Biochemist: The target is a metallophosphoesterase from Methylobacterium, possibly just one domain of it, and the binder is a 67-residue minibinder.
Target sequence: MTTFFTADTHFFHAGVLRMSDRPFVDIAEHNELLVQSWNAVVGPRDEVWHLGDFGMGGTPEQYAALFKRLRGRKYLVRGNHDRTKTTSLGWHEQHELVSRRIEGQRVILCHYPMRAWVGAWRGSIQLFGHTHGLLPDTSQSCDVGVDRWSYRPVTLGEIRERLAATTDQPEEKVRGAALEAEDDGEG
Starting binder, the first parent sequence: SSLEEYYEKIRPVFKKLAKELKDKKVKKLAKKLKKMSPKELDAYFEKYKHDPVFPKLMEEAYDRYDV

Here is the predicted structure of the unmutated complex.
């Protein structure tokens, strides 16, 4: 059992093809390739946290049919566009903001990137979507949306590997370090 | 194409937003886009997707009309 993260699939949303430069000929190809990419890594006993913006447009019947094809136990962290067609699906849990220990790692899950989050000084990481790859990661915060991850869900191992490659710290830790340096400047 | 159908669907949404929105810059853009053909909208989406005003208009369209 492995836990995966994803966001911003935008199923059925033809406009996303232009707005996010997604390399698909139409929305049908987009939806099919995203389902295939999800199922290529996610097994039937795995878990997937979807951090919001599951779909836009489309019919409730289309949402239900597509959702049943996606492998794994699915959890939702709602984005601002996740409406009844999405929230009525068979999600195991739904949240707007949640803290969870997953595979030994404290993760803070929200559709939006946060400037500060609980436990940042103790090594918790913030996972988010919404920004479609336009907001840079920090050493402790990561966009898990499909635009950053070849249109597939990702593991904590993959996330940690990407975060280890960045030196930009979360804003709270930069400010905290500055405040400590001012206090420590006179010993 | 599904993009052409999308642009035909979203053009009346811009017309509604032009009446509903209070932000002057976003309202003015909605008034402009409601008159565009699908080809013009496609070119506009491609060129201005990162402009400061256009994403605000699209957020309103997403929030109110699921497009």
The structures and the binding effects discussed here are all computed, not measured, and would need experiments to confirm them. I hope you don't mind my asking, but does E59T reduce how well the binder holds onto the target?

Structural biologist: No, the predicted hold is essentially unaffected, and the parent sequence stays as it is. E59 sits on helix 4 of the binder, where its side chain hydrogen-bonds to N80 and H81 of the target. The shorter, uncharged T59 makes no steady contact. Since losing both bonds changes so little, they probably contribute little to the modelled binding.

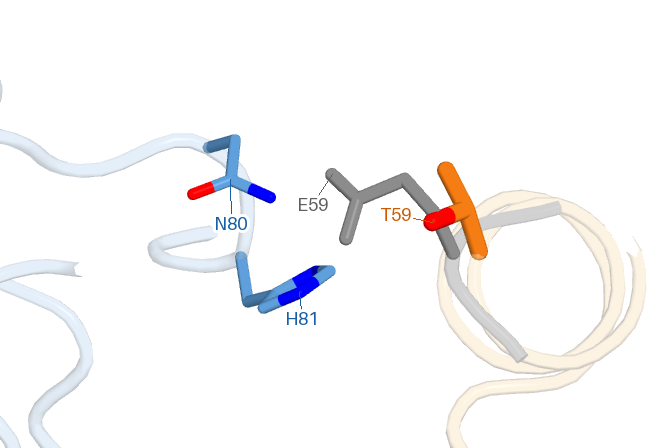
Close-up of E59T, with the old side chain in gray, the new one in orange and target residues N80 and H81 in blue. These views use one predicted model apiece and draw its polar contacts as dashes; a bond that most other predictions lack is treated as absent in the text.

Biochemist: Might the H50L, F54E, E59Y, Y62F variant be expected to bind the target more poorly?

Structural biologist: Yes, far poorer binding is expected, so none of the four is kept. In the parent sequence, H50 lies against target L134, F54 against M19, and Y62 against H13, M56 and H81. The model finds no reliable placement for the variant, so its new contacts can't be read. One plausible contributor is F54E, which puts a charge where an aromatic ring met the greasy M19, but the four mutations can't be separated.

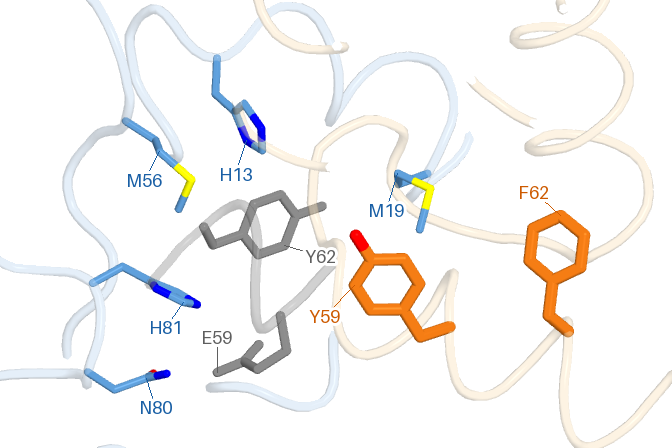
Close-up of Y62F and E59Y, with the variant laid onto the earlier design's pose, near target residues H13, M19, M56, N80 and H81.

Biochemist: Is the Y6S, F45Y, E46D, Y62E variant predicted to strengthen or weaken binding to the target?

Structural biologist: It is predicted to weaken it severely, and the parent sequence stands. Y6, on helix 1, rests on target A14 and G15; F45, on helix 3, covers M19; Y62 covers H13, M56 and H81. E46 is a different case, an acid close to the target's own acid, D21, and E46D keeps that like charge. The variant has no dependable docked position. Y6S and Y62E both remove aromatic surface, which may be part of the problem, though the blame can't be divided.

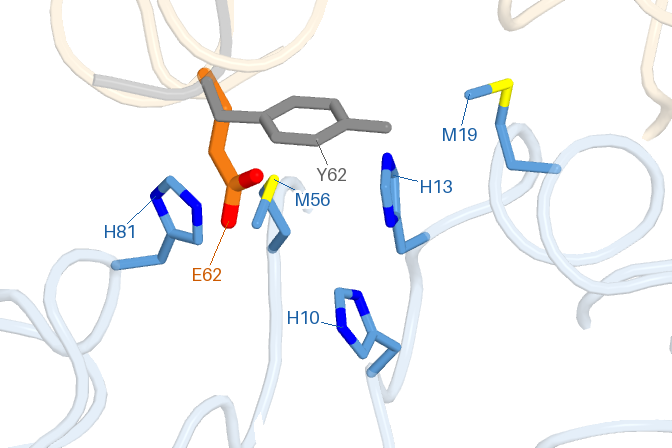
Close-up of Y62E, with the variant laid onto the earlier design's pose, near target residues H10, H13, M19, M56 and H81.

Biochemist: Would you be so kind as to tell me whether the L3Y, D66H variant binds the target more tightly or more loosely than the parent sequence does?

Structural biologist: Much more loosely, by prediction, so neither mutation is carried forward. Here the contacts are visible. L3 on helix 1 packs against A14 and R18 of the target; Y3 shifts to L17, R18 and V25 and hydrogen-bonds to the backbone of F24. Near the binder's C-terminus, D66 has a salt bridge with target K85 and hydrogen bonds to G57. H66 loses all of these and meets R83 instead. Losing the acid beside a basic residue is a likely cost, but L3Y changes at the same time.

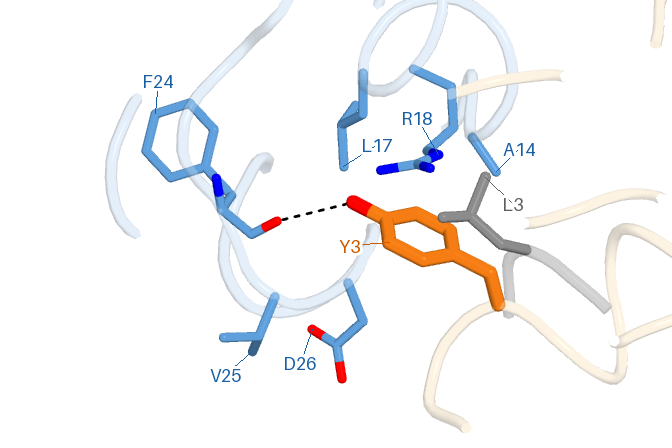
Close-up of L3Y near target residues A14, L17, R18, F24, V25 and D26.

Biochemist: I would be grateful to learn whether the L3N, E46H, K49N, E59K variant is expected to keep, gain or lose binding to the target.

Structural biologist: It is likely to lose a great deal of binding, and the parent sequence is unchanged. K49, in the loop after helix 3, forms a salt bridge with target D21, packs on M19 and hydrogen-bonds to the backbone of R18. N49 has no charge to offer D21, and L3N puts a polar group where a greasy one met A14 and R18. Either could hurt, but the predicted pose is too uncertain to show which matters.

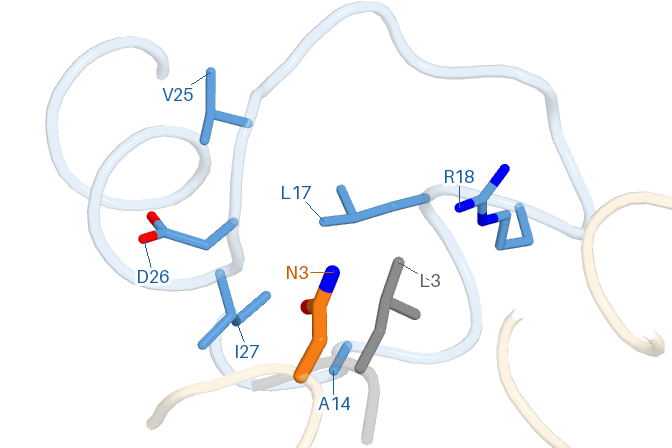
Close-up of L3N near target residues A14, L17, R18, V25, D26 and I27.

Biochemist: Does the combination F45L, K49R, D63K, Y65F reduce how well the binder holds onto the target?

Structural biologist: Yes, the predicted hold is plainly reduced, though less drastically than in the previous variant, and the parent sequence remains. L45 still packs on M19 and also reaches R18. R49 keeps its positive charge and its contact with M19, yet loses the salt bridge with D21. On helix 4, K63 loses the side-chain bond that D63 makes to H81, while the backbone bond to R83 survives. F65 only grazes R83. The lost polar contacts may explain the drop, with no single mutation isolated.

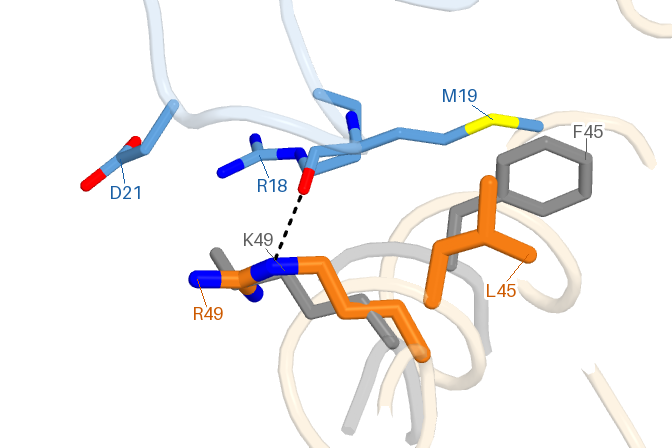
Close-up of K49R and F45L near target residues R18, M19 and D21.

Biochemist: Might the L3I, D66P variant be expected to bind more poorly?

Structural biologist: Yes, much poorer binding is expected, and both mutations are dropped. L3I is mild, swapping one greasy side chain for another of the same size. D66P is more drastic: proline has no acid to pair with K85 and no backbone N–H to give to a hydrogen bond. That makes D66P the likelier culprit, but this is an inference, since the variant has no well-defined pose and the two were never tested apart.

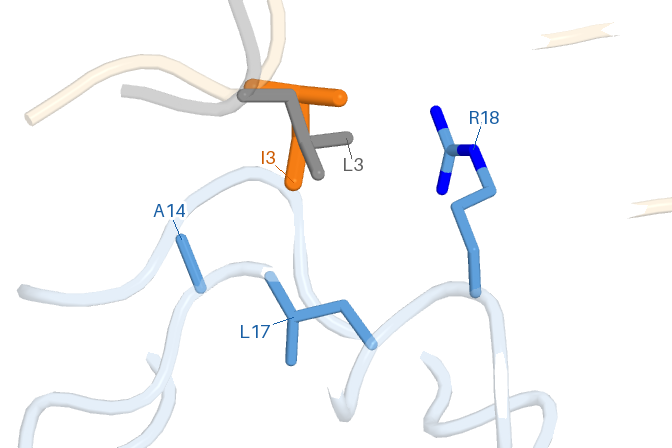
Close-up of L3I near target residues A14, L17 and R18.

Biochemist: Is the Y6Q, F45W, E59H, D66E variant predicted to strengthen or weaken binding?

Structural biologist: It is predicted to weaken it greatly, so the parent sequence holds. Y6Q trades the ring over A14 and G15 for a polar chain. F45W keeps an aromatic group near M19 but a bulkier one, and D66E keeps the negative charge on a longer side chain. Size and reach may therefore matter as well as chemical type. With no credible pose, that stays a suggestion.

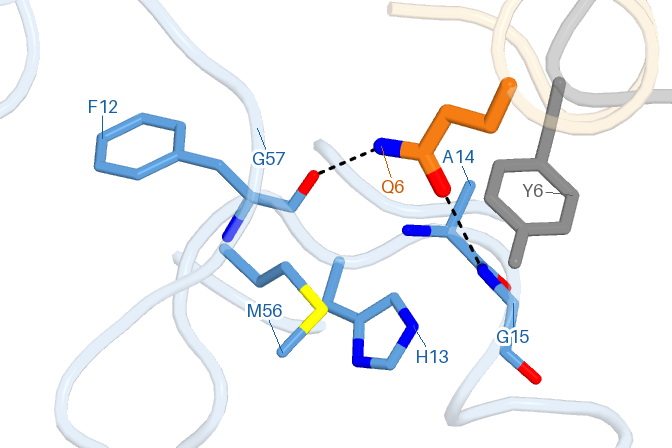
Close-up of Y6Q near target residues F12, H13, A14, G15, M56 and G57.

Biochemist: And L3N, Y6E, D63E, R64H: does that variant bind more tightly or more loosely than the parent sequence?

Structural biologist: Far more loosely, according to the model, and nothing is carried forward. L3N and Y6E make two neighbouring helix 1 contacts polar or charged, where the parent sequence sets greasy and aromatic surface against A14, G15 and R18. That is a reasonable suspect. D63E keeps its charge, and R64 merely brushes R83 to begin with. The docking is too uncertain to assign shares.

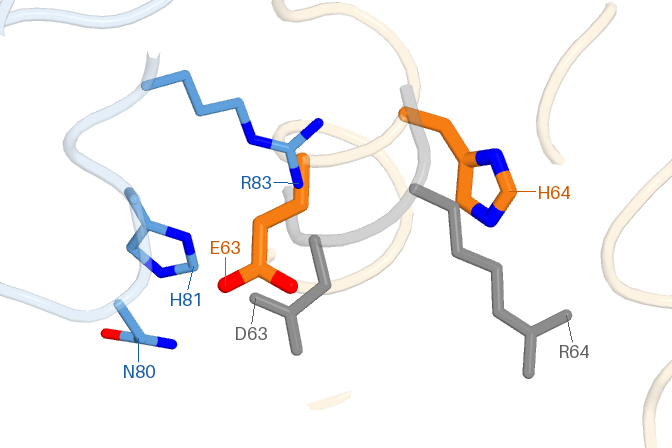
Close-up of D63E and R64H, with the variant laid onto the earlier design's pose, near target residues N80, H81 and R83.

Biochemist: Is the E46I, P52L variant expected to keep, gain or lose binding to the target?

Structural biologist: It is likely to gain binding, so both mutations enter the parent sequence. E46 on helix 3 sits near D21, acid facing acid. I46 removes that like charge and packs on the target's R18 instead. Relief of repulsion plus a new greasy contact would fit the gain. P52, at the start of helix 4, has no steady target contact before or after the change to leucine, but its share can't be ruled out.

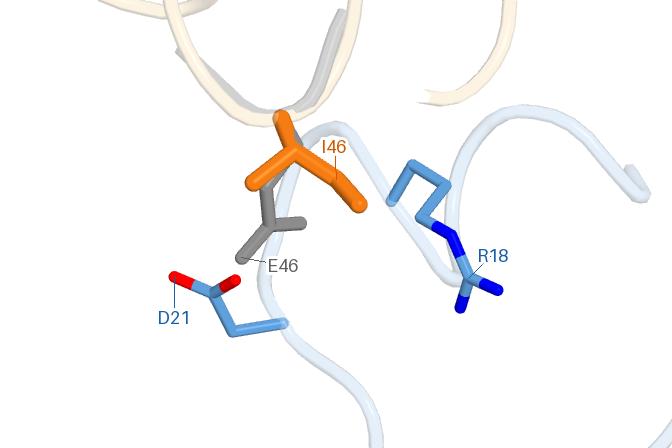
Close-up of E46I near target residues R18 and D21.

Biochemist: With I46 and L52 in place, does K34A reduce how well the binder holds on?

Structural biologist: No, the predicted hold becomes firmer, and A34 joins the parent sequence. This mutation is tested alone, so the gain belongs to it. Yet position 34, on helix 2, touches nothing on the target with either residue. Elsewhere, K49 now packs on D21 as well as pairing with it, and M58 reaches M19. Those small shifts accompany the gain, but the contacts don't show how K34A would cause them.

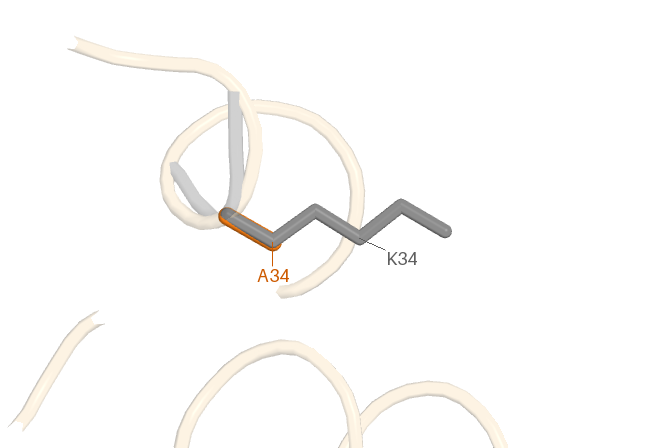
Close-up of K34A, with no target residue close enough to be drawn.

Biochemist: Might the E59Y, Y62T, D63V, V67G variant be expected to bind the target more poorly?

Structural biologist: Yes, far more poorly, and the parent sequence keeps all four original residues. Y62 covers H13, M56 and H81, and its backbone also bonds to R83. D63 bonds to H81 through its side chain and to R83 through its backbone, while V67's backbone bonds to H13. Y62T gives up the aromatic ring and D63V the acid, two plausible losses. The model offers no trustworthy arrangement, so their weights are unknown.

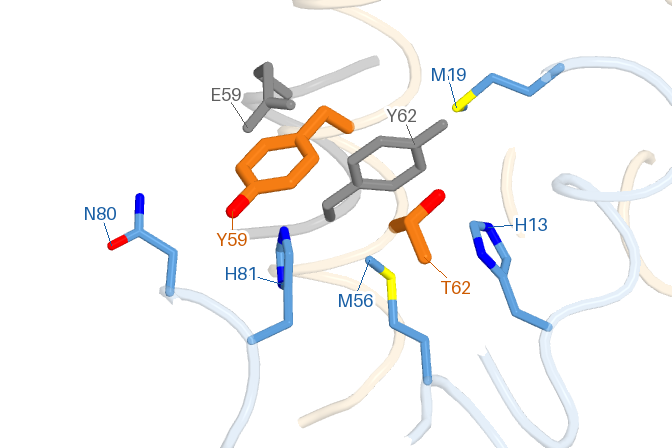
Close-up of Y62T and E59Y near target residues H13, M19, M56, N80 and H81.

Biochemist: Is the D42E, F54I variant predicted to strengthen or weaken binding?

Structural biologist: It is predicted to weaken it badly, and neither mutation is kept. Both look conservative. D42 on helix 3 forms a salt bridge with target R18, and E42 has the same charge on a longer arm. F54 packs on M19, and I54 is still greasy but lacks the ring. Perhaps the fit is exacting at one or both positions, but without a firm pose the contacts can't settle it.

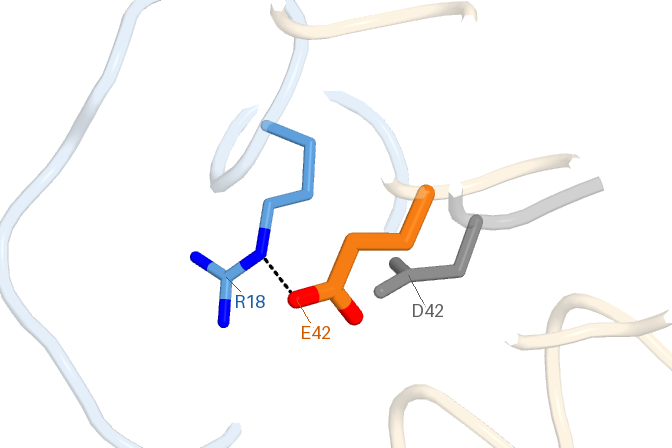
Close-up of D42E near target residue R18.

Biochemist: Would the D42W, K49D, D63S, D66V variant bind more tightly or more loosely than the parent sequence?

Structural biologist: Much more loosely, by prediction, leaving the parent sequence as it was. These mutations strip out charges that match the target's. D42 pairs with R18, K49 with D21, and D66 with R83 and K85. K49D even sets an acid against D21. Lost attraction and added repulsion would explain the collapse, though no one position can be singled out.

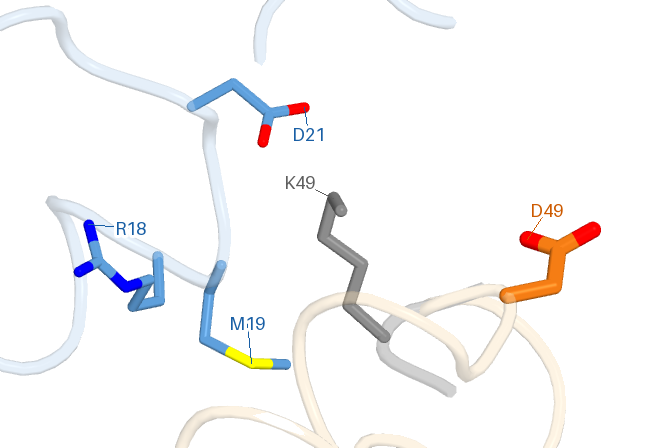
Close-up of K49D, with the variant laid onto the earlier design's pose, near target residues R18, M19 and D21.

Biochemist: Is the I46T, F54M variant expected to keep, gain or lose binding?

Structural biologist: It is likely to lose binding, to a plain but not extreme degree, and I46 and F54 stay. T46 only skims R18, and M54 only skims M19, where the original side chains pack properly. K49 also stops packing on D21, while D42 now packs on R18. Thinner greasy contact is the simplest explanation, shared between two mutations.

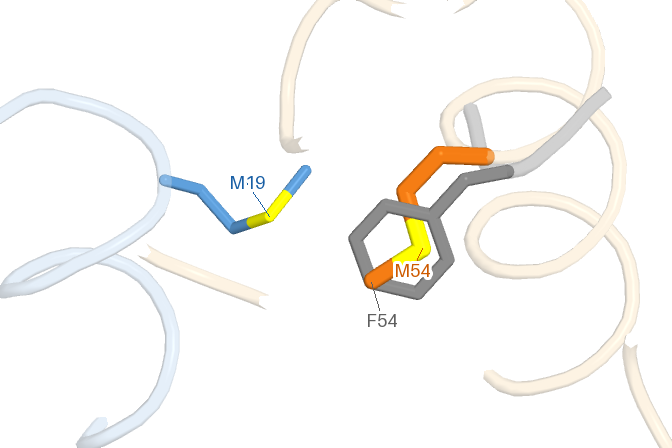
Close-up of F54M near target residue M19.

Biochemist: Does the S2M, L3D, L29A, A34S variant reduce how well the binder holds onto the target?

Structural biologist: Yes, the predicted hold is reduced, and the parent sequence is kept. S2 packs on D26 and I27, and its side chain hydrogen-bonds to the backbone of I27. M2 loses that and just grazes R18 and V25. D3 takes over a bond to the backbone of I27, but sits close to D26, so acid faces acid, a likely penalty. Positions 29 and 34 on helix 2 don't touch the target, and their effects can't be separated out.

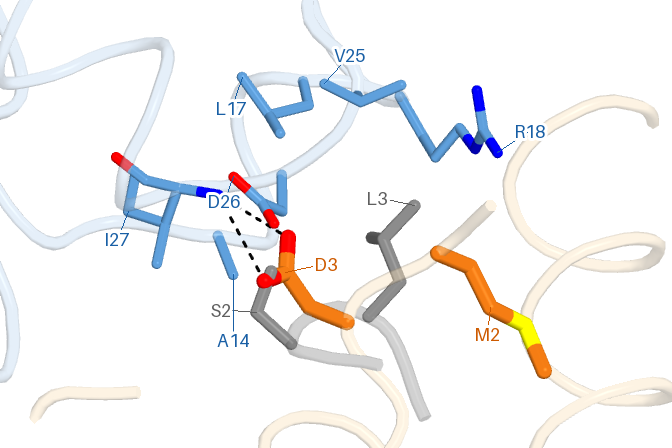
Close-up of L3D and S2M near target residues A14, L17, R18, V25, D26 and I27.

Biochemist: Might the I46V variant be expected to bind more poorly?

Structural biologist: No, predicted binding is similar, and the parent sequence keeps I46. Valine is one carbon shorter and only lightly touches R18. K49 and M58 lose their packing on D21 and M19, while D42 gains packing on R18. As a single mutation, this suggests that a somewhat smaller greasy side chain is tolerated here.

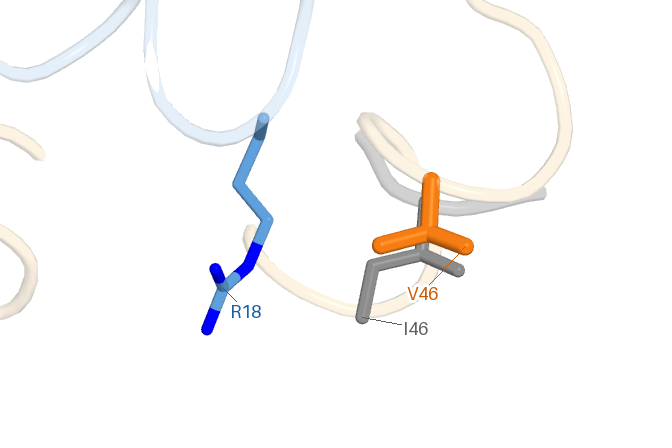
Close-up of I46V near target residue R18.

Biochemist: Is the E20Q, K28A, P55R, K56Q variant predicted to strengthen or weaken binding?

Structural biologist: It is predicted to strengthen it, so all four mutations enter the parent sequence. Only position 55, on helix 4, gains a target contact: P55 touches nothing, whereas R55 packs on M19, perhaps through the greasy part of its long side chain. Q20, A28 and Q56 make no steady contact, just like the residues they replace. R55 is the visible candidate, but the others may contribute.

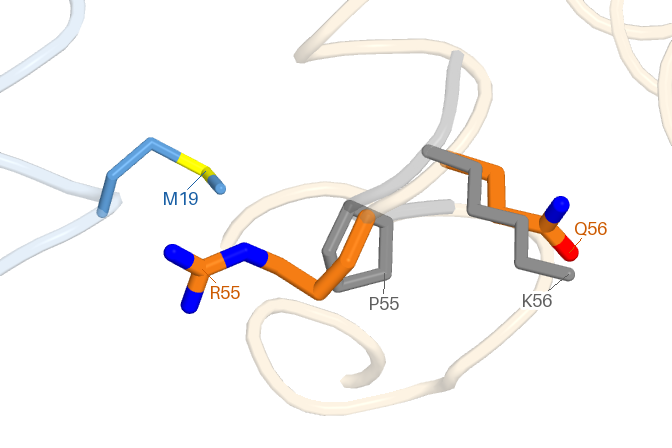
Close-up of P55R and K56Q near target residue M19.

Biochemist: Which design comes out best overall, and what does it carry?

Structural biologist: This latest one. It has E20Q, K28A, K34A, E46I, P52L, P55R and K56Q, and its predicted binding is far better than the starting design's.
Best design: SSLEEYYEKIRPVFKKLAKQLKDKKVKALAKKLAKMSPKELDAYFIKYKHDLVFRQLMEEAYDRYDV

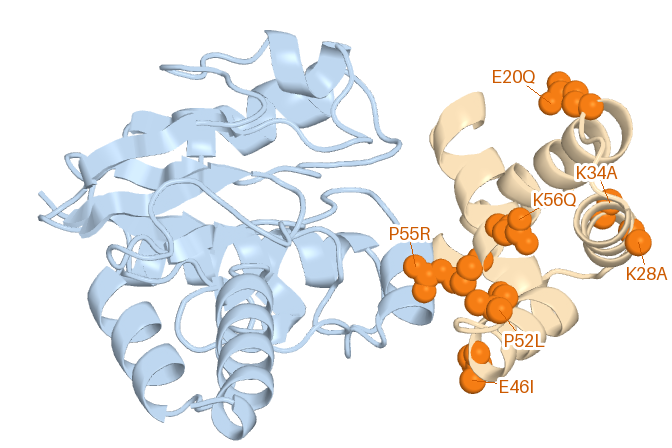
The whole final complex, with the target in pale blue, the binder in pale orange and the side chains that differ from the start as orange spheres.

Biochemist: So what does this target want from a binder?

Structural biologist: The predictions favor greasy and aromatic side chains over the target's A14 to M19 stretch: L3 and Y6 on helix 1, F45 and F54 on the later helices. Y62 does the same job over H13, M56 and H81. Every variant that changes one of these five is predicted to bind worse, though always with other mutations present.

They also favor matched charges: D42 towards R18, K49 towards D21, and D66 towards R83 and K85. Even same-charge swaps there appear only in weaker variants, again never alone. D63 is also best left as it is, on the same mixed evidence.

At position 46, a greasy residue looks better than an acid near D21, and isoleucine and valine score alike in effect. Position 59 is forgiving, at least of threonine. Away from the interface, K34A helps for reasons the contacts don't reveal, so residues that never touch the target still deserve testing. What to avoid is acid near D21 or D26, polar groups in the greasy patch, and proline at position 66, with the caution that most of these come from combined mutations.